The target is a DUF3783 domain-containing protein from core chlorophytes, a group of green algae: MVRIDTDSSGGLGGTTENVFGPLAVLVVGFLPEEYQAFRAMMVDIEADMVKVVPCSKALLAGSLQQAMESEYPQYEQPPLGQRRALFLSGMYGSEVVELIAAYREAGLPPCAFAAAVPNNWQRNVKELSEAVWRDHAAMMAKQQQQPGGIEDSY
The binder is an antibody Fv, a VH and a VL, and its starting version is: VH: QVQLVQSGAEVKKPGASVKVSCRASGYTFSIPAFSWVRQAPGQGLEWMGWINLRDDETDYSQKLQGRVTMTTDTSTNTVYMELRTLQSDDTAVYYCARDYTEYDGGIYTYDIDVWGQGTTVTVSS VL: DVVMTQSPLSLPVTLGQPASISCRSSQSLLLSNGEIMLNWFQQGPGQSPRRLIYKVSNRASGVPDRFSGSGSGTDFTLKISRVEAEDVGVYYCMQQRGRRATFGGGTKVEIK

In silico complex, binder last:
């Protein structure tokens, strides 16, 4: 699991070489207005070429690969209690940084960020989302108790 | 804003090749695709081909298939167009253009929006 | 294989008067997502083309509101409500149903 730490430059591997996966973002747990606002943010930074995949109940049951390779994703309101997460695929490290910065500047609600990597490509989306959220919550708890804390990654 | 800066004018003899460069700058997210368009003196615009900067996928006009090669250098955000076996009717201004890419409704769309300054290529004996 | 036909080829106009340029495609430009990728470009003497209108009717940034585009299916129109001296140049329509673009033959606008 590769969670992206939005509060520091750590946890995100800077690479100028081959990126993994298709150019896409999987959007998990966003309510309709939140999803629309996210789409608008992507337009604002001229990232319209990035495929935006809203995670349906069916996609939660499948692999990250199946979700990221979905061709005609239709928005479906997430299940109650589904935490917000963004899975980023096929982006250079600088693009990931730019997207996260734009996300914060747009005032969008807090979410966990994760990268698609070979180790998580075949894993179940629901399980990944829960794992990424647990890492996110643990990081926030450490920041409340120990400002400038150590990044947790699993 | 996005700017496309092309290499300088070229004078070539028939049978030679020319390679024109186009470097992009001023963007906030990577530019994934470019088109090349040429314009012979006193003539209209002719689309030559398209290239994807991220994976080098190309699509060439039927007229130029076999004579044109487009390549990229992602480390410098530069695309290249090489035209081989030049003839006098290849004399033209050669433009690169950003091919704005959008994914929506299950398809990719492409939209030429920003143009380079042009590169004059003269083919004469 | 989409052929774009423009008319007229030459359009002498009087300053302050309206002008209209027609563009016709050999097949429908409607895409499966409902978009129509039909653009208009302006090229002043010795200059690179500049995008005026995209997706049939949207003005590009910095384009005066005297320029408007309309049309559907195969028939498209660029209108200039009041021609100004700076509008002299050649206007091109372009289709881009995919990666492959084709241009109309151009319409030269000049002040008479």
């Amino acid at each position: 699991m590769v969670r992206i730490d939005t509060d520091s430059s750590g946890g995100l591997g800077g690479t100028t070489e081959n990126v993994f996966g298709p150019l896409a973002v999987l959007v998990v747990g966003f309510l309709p207005e939140e999803y629309q606002a996210f789409r608008a943010m992507m337009v604002d930074i001229e990232a319209d070429m990035v495929k935006v995949v809203p995670c349906s109940k069916a996609l939660l049951a499948g692999s990250l690969q199946q979700a990221m390779e979905s061709e005609y994703p239709q928005y479906e309101q997430p299940p109650l209690g589904q935490r917000r997460a963004l899975f980023l695929s096929g982006m250079y490290g600088s693009e990931v940084v730019e997207l996260i910065a734009a996300y914060r500047e747009a005032g969008l609600p807090p979410c966990a960020f994760a990268a698609a990597v070979p180790n998580n490509w075949q894993r179940n989306v629901k399980e990944l989302s829960e794992a990424v959220w647990r890492d996110h919550a643990a990081m926030m708890a450490k920041q409340q108790q120990q400002p400038g804390g150590i990044e947790d990654s699993y | 804003q996005v700017q496309l800066v092309q290499s300088g004018a070229e004078v070539k003899k028939p049978g030679a090749s020319v390679k024109v460069s186009c470097r992009a700058s001023g963007y906030t997210f990577s530019i994934p695709a470019f088109s090349w368009v040429r314009q012979a003196p006193g003539q209209g615009l002719e689309w030559m081909g398209w290239i994807n900067l991220r994976d080098d996928e190309t699509d060439y006009s039927q007229k130029l298939q076999g004579r044109v090669t487009m390549t990229t250098d992602t480390s410098t955000n530069t695309v290249y167009m090489e035209l081989r076996t030049l003839q006098s009717d290849d004399t033209a201004v050669y433009y690169c253009a950003r091919d704005y890419t959008e994914y929506d409704g299950g398809i990719y769309t492409y939209d030429i929006d920003v143009w380079g300054q042009g590169t004059t290529v003269t083919v004469s004996s | 294989d989409v052929v774009m036909t423009q008319s007229p080829l030459s359009l002498p106009v009087t300053l302050g008067q309206p002008a209209s340029i027609s563009c016709r495609s050999s097949q429908s430009l409607l895409l499966s997502n409902g978009e129509i990728m039909l653009n208009w470009f302006q090229q002043g003497p010795g200059q690179s083309p500049r995008r005026l209108i995209y997706k049939v009717s949207n003005r590009a940034s910095g384009v005066p509101d005297r320029f408007s585009g309309s049309g559907s299916g195969t028939d498209f129109t660029l209108k200039i409500s009041r021609v100004e001296a700076e509008d002299v140049g050649v206007y091109y329509c372009m289709q881009q149903r995919g990666r492959r673009a084709t241009f109309g033959g151009g319409t030269k606008v000049e002040i008479k």

Residues are numbered sequentially along each chain shown. Every structure here is predicted, and every verdict on binding comes from scoring those predicted interfaces; nothing has been measured.

Look first at the site. The target offers a helix carrying V43, D44 and I45, a loop running from E46 to V50, a strand residue, K51, and a second helix with S94, E95, E98 and L99. Loop residues L23, E71, Y72, G90, M91 and Y92 lie around them. So greasy side chains sit among many acids.

The starting contacts all come from VH. In CDR-H1, F29 packs against I45, A47, M49, V50 and E95, while S30 hydrogen-bonds to E95. In CDR-H2, R54 forms a salt bridge with E95. In CDR-H3, R98 pairs with E46, Y100 hydrogen-bonds to D48, T101 and Y103 pair backbone to backbone with M49 and D48, and E102 lies close to D48, acid beside acid. We change VH residues, always working from the best sequence so far, which we call the parent sequence.

Problem: The first candidate carries VH Y103→T, in CDR-H3, a large aromatic residue replaced by a small polar one. Would it bind the target weaker than the parent sequence, or stronger?

Solution: Weaker, most likely, and by a wide margin; the parent sequence stays. Y103 packs on target K51 and its side chain hydrogen-bonds to the backbone of E71, besides the backbone pairing with D48. With T103 the prediction settles on no dependable arrangement, so no new contacts can be read. A likely reason is size: threonine is too small to replace the tyrosine's packing.

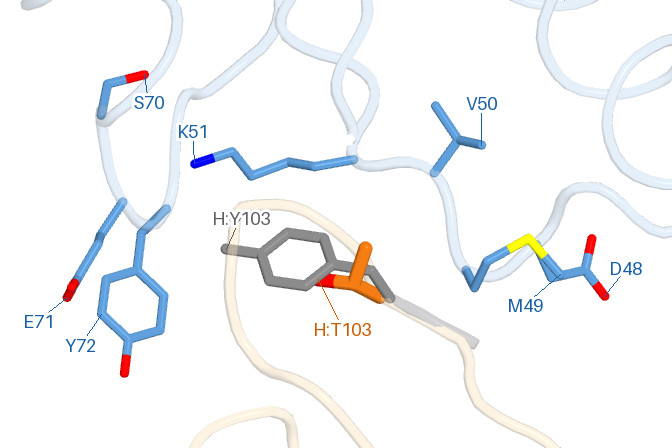
VH Y103→T, with the old side chain in gray, the new one in orange and target residues, including D48, K51 and E71, in blue. Only one of the repeated predictions is pictured each time, with dashes for its possible hydrogen bonds; the text counts only contacts that most of the models share.

Problem: Take VH Y27→R + P32→S, both in CDR-H1. Is predicted binding gained or reduced?

Solution: Gained, plainly, and both changes carry forward into a new parent sequence. Y27 has no steady target contact, whereas R27 packs on I45. P32 packs on M49, and S32 hardly meets it. Nearby, T28 now packs on E95 and hydrogen-bonds to E98, through both side chain and backbone. CDR-H3 loses two links: Y103 to the backbone of E71, and D104 to R39. A positive charge near the acidic second helix may help, but the pair was tested together, so neither change earns the credit alone.

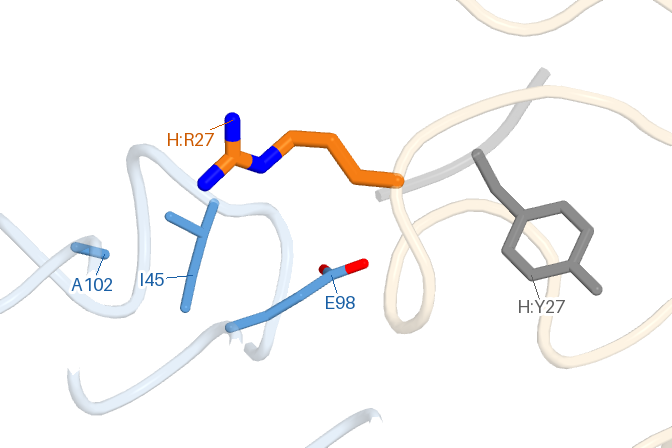
VH Y27→R beside target residues I45, E98 and A102.

Problem: This candidate combines VH R27→Y + F29→N in CDR-H1 with E102→M in CDR-H3. Would you expect it to loosen the binder's hold on the target?

Solution: Yes, the hold is predicted to loosen severely, so the parent sequence is kept. R27 had packed on I45, F29 on a greasy patch of I45, A47, M49 and V50 as well as E95, and E102 on D48 despite the matching charges. None of the replacements can be placed with confidence. Polar asparagine is a poor stand-in for phenylalanine on a greasy patch, which may matter most, though three changes at once leave the blame shared.

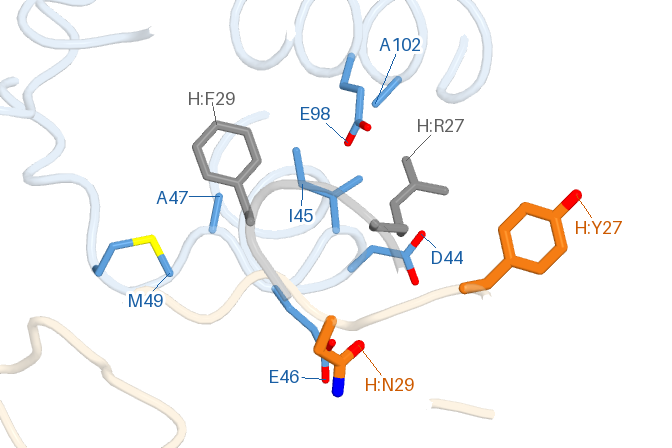
VH R27→Y and F29→N laid onto the earlier design's pose, near target residues I45, A47, M49 and E98.

Problem: Now VH I31→R + L53→T + E102→Q, one change in each heavy-chain CDR. Would this candidate bind the target weaker than the parent sequence, or stronger?

Solution: Stronger, most likely, by a clear step, and all three changes join the parent sequence. Positions 31 and 53 have no steady target contact before or after. At 102 the acid that sat near D48 becomes a neutral glutamine, which still packs on D48 and now hydrogen-bonds to it. Relief of that charge clash is the plausible reason, though not an isolated one. The gain comes despite two lost backbone hydrogen bonds, T101 with M49 and G105 with Y72.

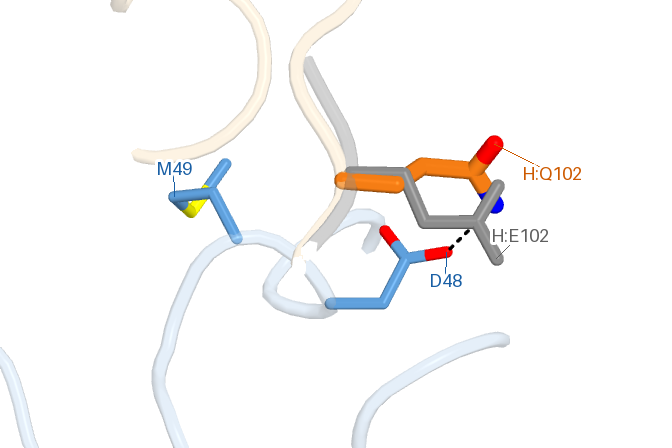
VH E102→Q facing target residues D48 and M49.

Problem: Consider VH R27→K in CDR-H1 + R98→F + T101→L in CDR-H3. Is predicted binding gained or reduced?

Solution: Reduced, and heavily; the parent sequence does not move. Before the change, R27 packs on I45 and E98, R98 forms a salt bridge with E46, and T101 packs on M49. Afterwards the predicted complex is too uncertain to assign contacts to any of the three. Phenylalanine carries no charge to answer E46, a reasonable suspect, but the trial cannot separate it from its companions.

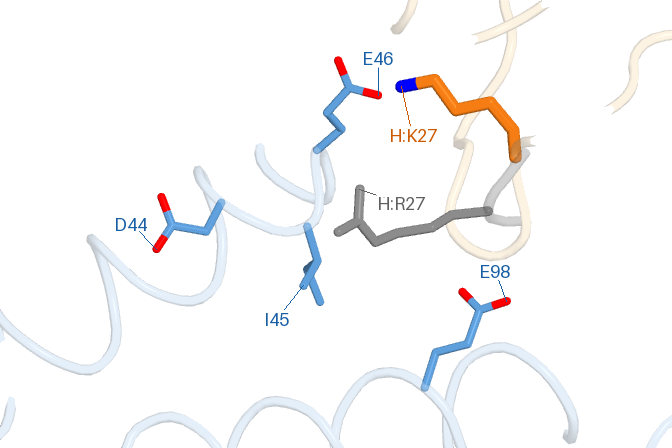
VH R27→K laid onto the earlier design's pose, near target residues D44, I45, E46 and E98.

Problem: A single change, VH Y100→R, puts a positive charge into CDR-H3. Would you expect it to loosen the hold on the target?

Solution: No, the hold is predicted to tighten, clearly, and R100 enters the parent sequence. Y100 packed on E46 and hydrogen-bonded to D48. R100 keeps the packing, forms salt bridges with both E46 and D48, and hydrogen-bonds to the backbone of V43. Elsewhere, T28 gains a hydrogen bond to S94, and Y103 regains its bond to the backbone of E71. Opposite charges explain this well, and here the credit belongs to one change.

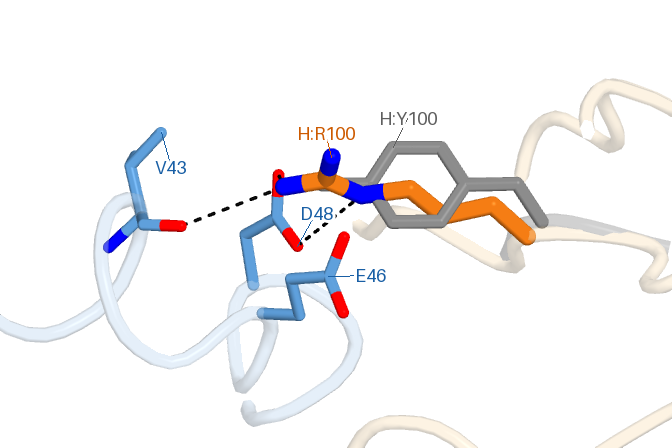
VH Y100→R beside target residues V43, E46 and D48.

Problem: Try VH F29→W in CDR-H1, one aromatic for a larger one. Would the candidate bind the target weaker than the parent sequence, or stronger?

Solution: Probably neither; the two are predicted to be roughly equal, and the parent sequence stays. F29 packs on I45, A47, V50 and E95. W29 keeps A47, V50 and E95, gives up I45, and reaches L23, M49 and M91. Meanwhile R27 no longer packs on E98, and the hydrogen bonds from T28 to S94 and from Y103 to the backbone of E71 disappear. Gains and losses may simply offset each other.

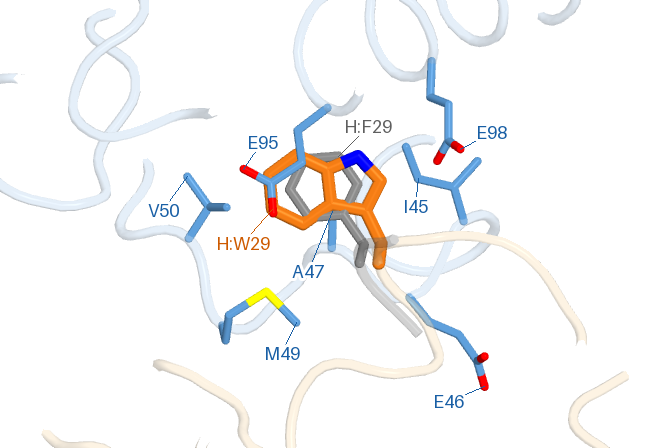
VH F29→W among target residues I45, A47, M49, V50 and E95.

Problem: In CDR-H3, VH R100→W + T101→I trades a charge and a small polar residue for two greasier ones. Is predicted binding gained or reduced?

Solution: Reduced, plainly, so neither change is kept. W100 packs on E46, D48 and M49, but the salt bridges to E46 and D48 and the bond to the backbone of V43 are gone. I101 packs on M49 just as T101 did. R27 picks up a salt bridge with E98, while T28 loses hydrogen bonds to S94 and E98. Packing seems a poor exchange for charge beside two acids, although the trial does not isolate position 100.

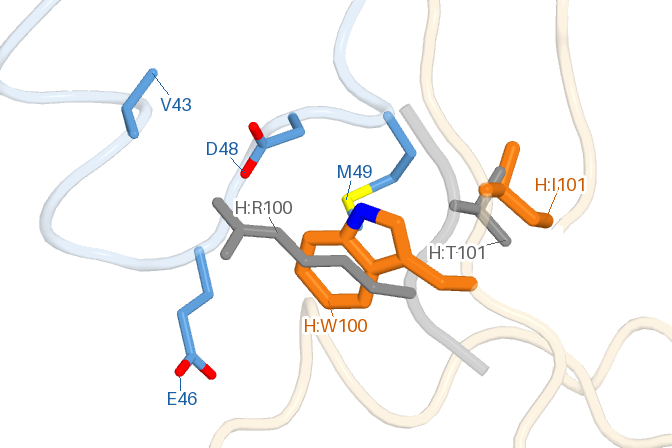
VH R100→W and T101→I near target residues V43, E46, D48 and M49.

Problem: Here are VH R100→N + Y103→M, again in CDR-H3. Would you expect them to loosen the binder's hold?

Solution: Yes, by a large predicted margin, and the parent sequence is unchanged. R100 brings its two salt bridges and the bond to V43; Y103 packs on M49 and K51, pairs with the backbone of D48 and bonds to that of E71. With both replaced, no trustworthy interface emerges. Asparagine has no charge and methionine no hydroxyl group, so either could be costly, and the pair does not tell us which is worse.

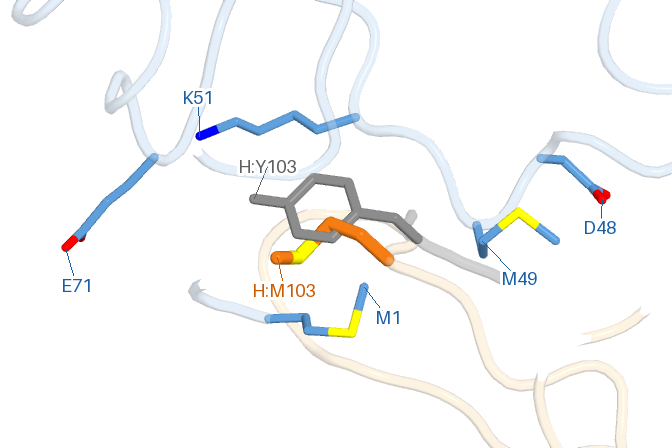
VH Y103→M laid onto the earlier design's pose, near target residues D48, M49, K51 and E71.

Problem: VH R98→T, at the start of CDR-H3, removes one positive charge. Would this candidate bind the target weaker than the parent sequence, or stronger?

Solution: Weaker, most likely, by a plain margin; R98 stays in the parent sequence. R98 forms a salt bridge with E46, and T98 has no steady target contact at all. CDR-H1 suffers too: R27 stops packing on E98, and T28 loses its packing on E95 and its hydrogen bond to S94. Threonine is uncharged, so it cannot replace the salt bridge, which probably accounts for much of the loss.

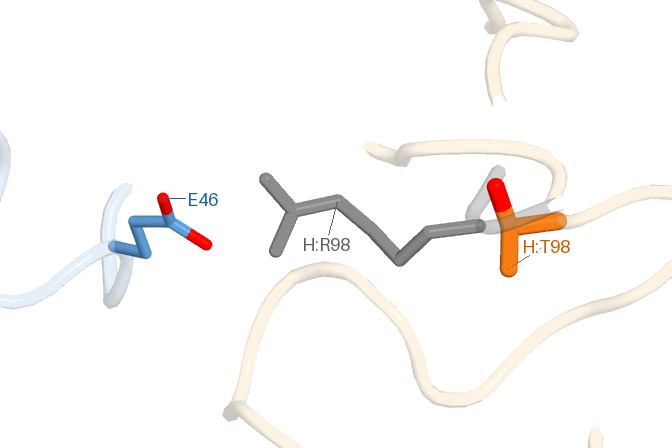
VH R98→T opposite target residue E46.

Problem: VH T101→W puts a large aromatic side chain in the middle of CDR-H3. Is predicted binding gained or reduced?

Solution: Neither; it is predicted to be about unchanged, and the parent sequence keeps T101. T101 packs on M49; W101 packs on M49 and L23, and Y108 comes to pack on M49 as well. Against that, T28 loses its hydrogen bond to S94. The contacts do not explain why the added packing brings no overall gain.

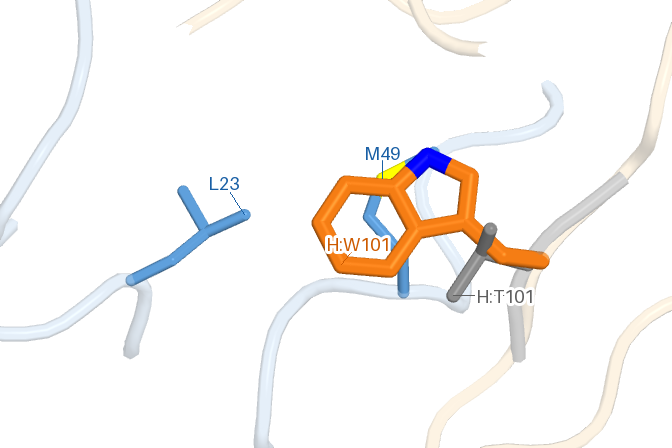
VH T101→W near target residues L23 and M49.

Problem: This candidate joins VH R54→Q in CDR-H2 with Y103→F + G105→P in CDR-H3. Would you expect the hold on the target to loosen?

Solution: Yes, drastically, by prediction, and none of the three is carried forward. R54 does much: a salt bridge with E95, packing on L23, and hydrogen bonds to Y92 and to the backbone of G90. Y103 has its usual contacts with D48, M49, K51 and E71, while G105 makes only slight contact with Y72. The new complex cannot be modelled reliably. Glutamine lacks arginine's charge, and phenylalanine lacks tyrosine's hydroxyl; either may contribute, but the shares are unknown.

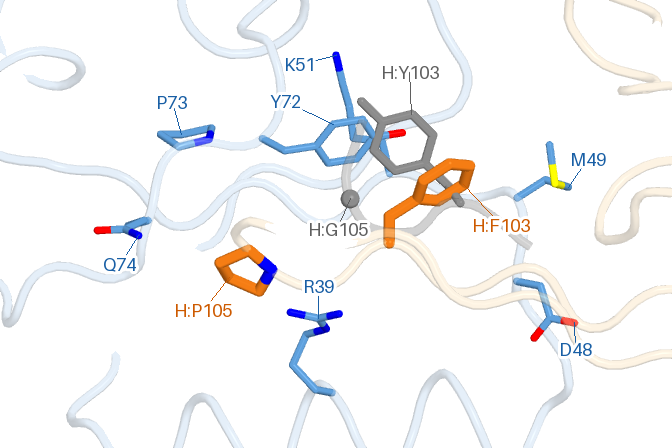
VH Y103→F and G105→P near target residues D48, K51, Y72 and P73.

Problem: VH R27→Y + S30→A in CDR-H1 come with Y103→W in CDR-H3. Would the candidate bind the target weaker than the parent sequence, or stronger?

Solution: Weaker, most likely, and far so; the parent sequence holds. Y27 loses the packing on I45 and E98, and A30 loses the hydrogen bond that S30 makes to E46. W103 keeps the backbone pairing with D48 and the packing on K51, adds P73, but gives up M49 and the bond to the backbone of E71. R100 also loses its salt bridge with E46. Fewer polar and charged links is a fair summary, with no single culprit.

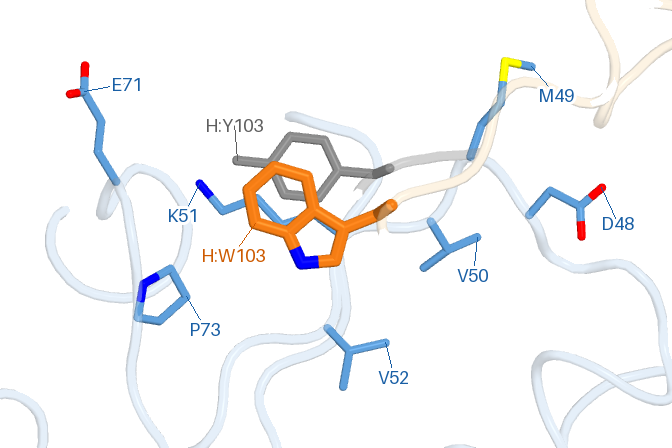
VH Y103→W among target residues D48, M49, K51, E71 and P73.

Problem: Suppose VH R100→V is the only change, greasy in place of charged. Is predicted binding gained or reduced?

Solution: Reduced, by a large margin, so R100 remains. V100 has no steady target contact, and the links to V43, E46 and D48 all vanish. R27 gains a salt bridge with E98 and T101 a backbone pairing with M49, yet these do not make up the predicted loss. Valine has no charge to offer the two acids, and this time nothing else was changed.

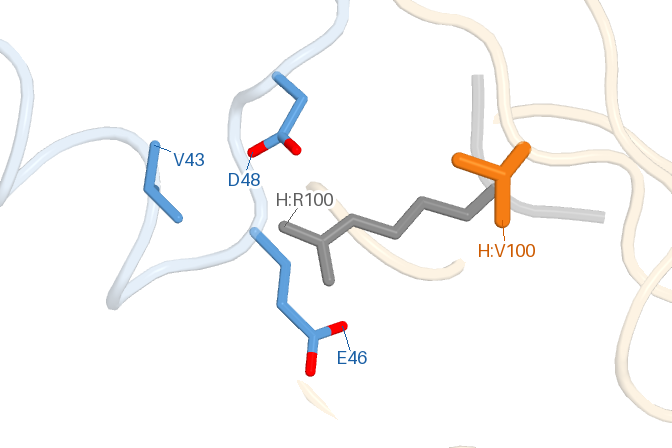
VH R100→V beside target residues V43, E46 and D48.

Problem: At the same position, VH R100→P. Would you expect it to loosen the binder's hold?

Solution: Yes, it is predicted to loosen greatly, and the parent sequence stands. Proline, like valine, cannot form R100's salt bridges with E46 and D48. Here the prediction yields no dependable pose either, so what P100 touches remains unknown.

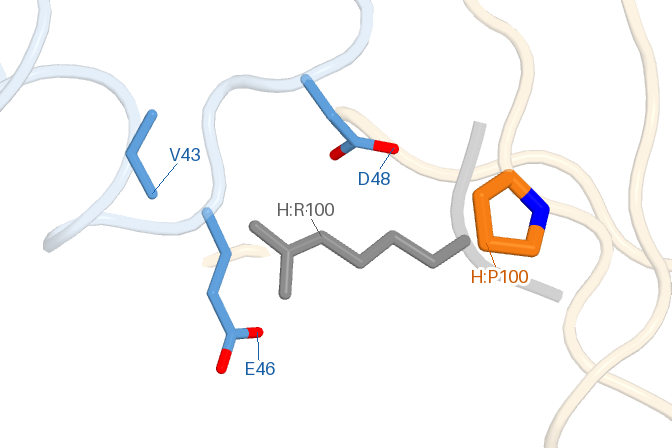
VH R100→P beside target residues V43, E46 and D48.

The best design overall is therefore the parent sequence that gained R100, with Y27→R, I31→R, P32→S, L53→T, Y100→R and E102→Q in VH. It is predicted to bind far more strongly than the starting version: VH: QVQLVQSGAEVKKPGASVKVSCRASGRTFSRSAFSWVRQAPGQGLEWMGWINTRDDETDYSQKLQGRVTMTTDTSTNTVYMELRTLQSDDTAVYYCARDRTQYDGGIYTYDIDVWGQGTTVTVSS VL: DVVMTQSPLSLPVTLGQPASISCRSSQSLLLSNGEIMLNWFQQGPGQSPRRLIYKVSNRASGVPDRFSGSGSGTDFTLKISRVEAEDVGVYYCMQQRGRRATFGGGTKVEIK

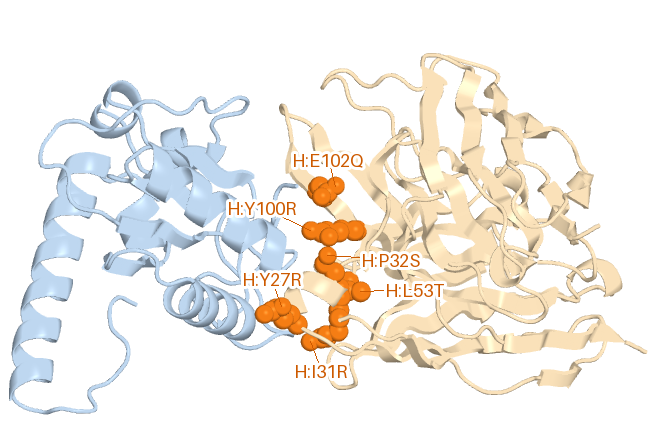
The whole complex, with the target in pale blue, the binder in pale orange and the side chains that differ from the start as orange spheres.

What does this target want from a binder? The predictions favor positive charge facing its acids. The clearest case is VH 100, where arginine meets E46 and D48: it improves on tyrosine, and valine or proline alone costs a great deal. Arginine at 98, facing E46, is also supported by a single change. Arginine at 54, reaching E95, and at 27, near I45 and E98, look valuable, but were tested only alongside other changes.

They favor a large aromatic at 29 over the greasy patch, with phenylalanine and tryptophan about equal. They favor tyrosine at 103, which combines packing with hydrogen bonding; threonine alone fails badly there, while methionine, phenylalanine and tryptophan fared poorly only in combinations. Position 101, over M49, accepts threonine or tryptophan equally. At 102, neutral glutamine seems to suit D48 better than an acid, though that too came in company.

What to avoid, then, is losing the arginines that face acids, shrinking the aromatic at 103, and placing an acid beside D48.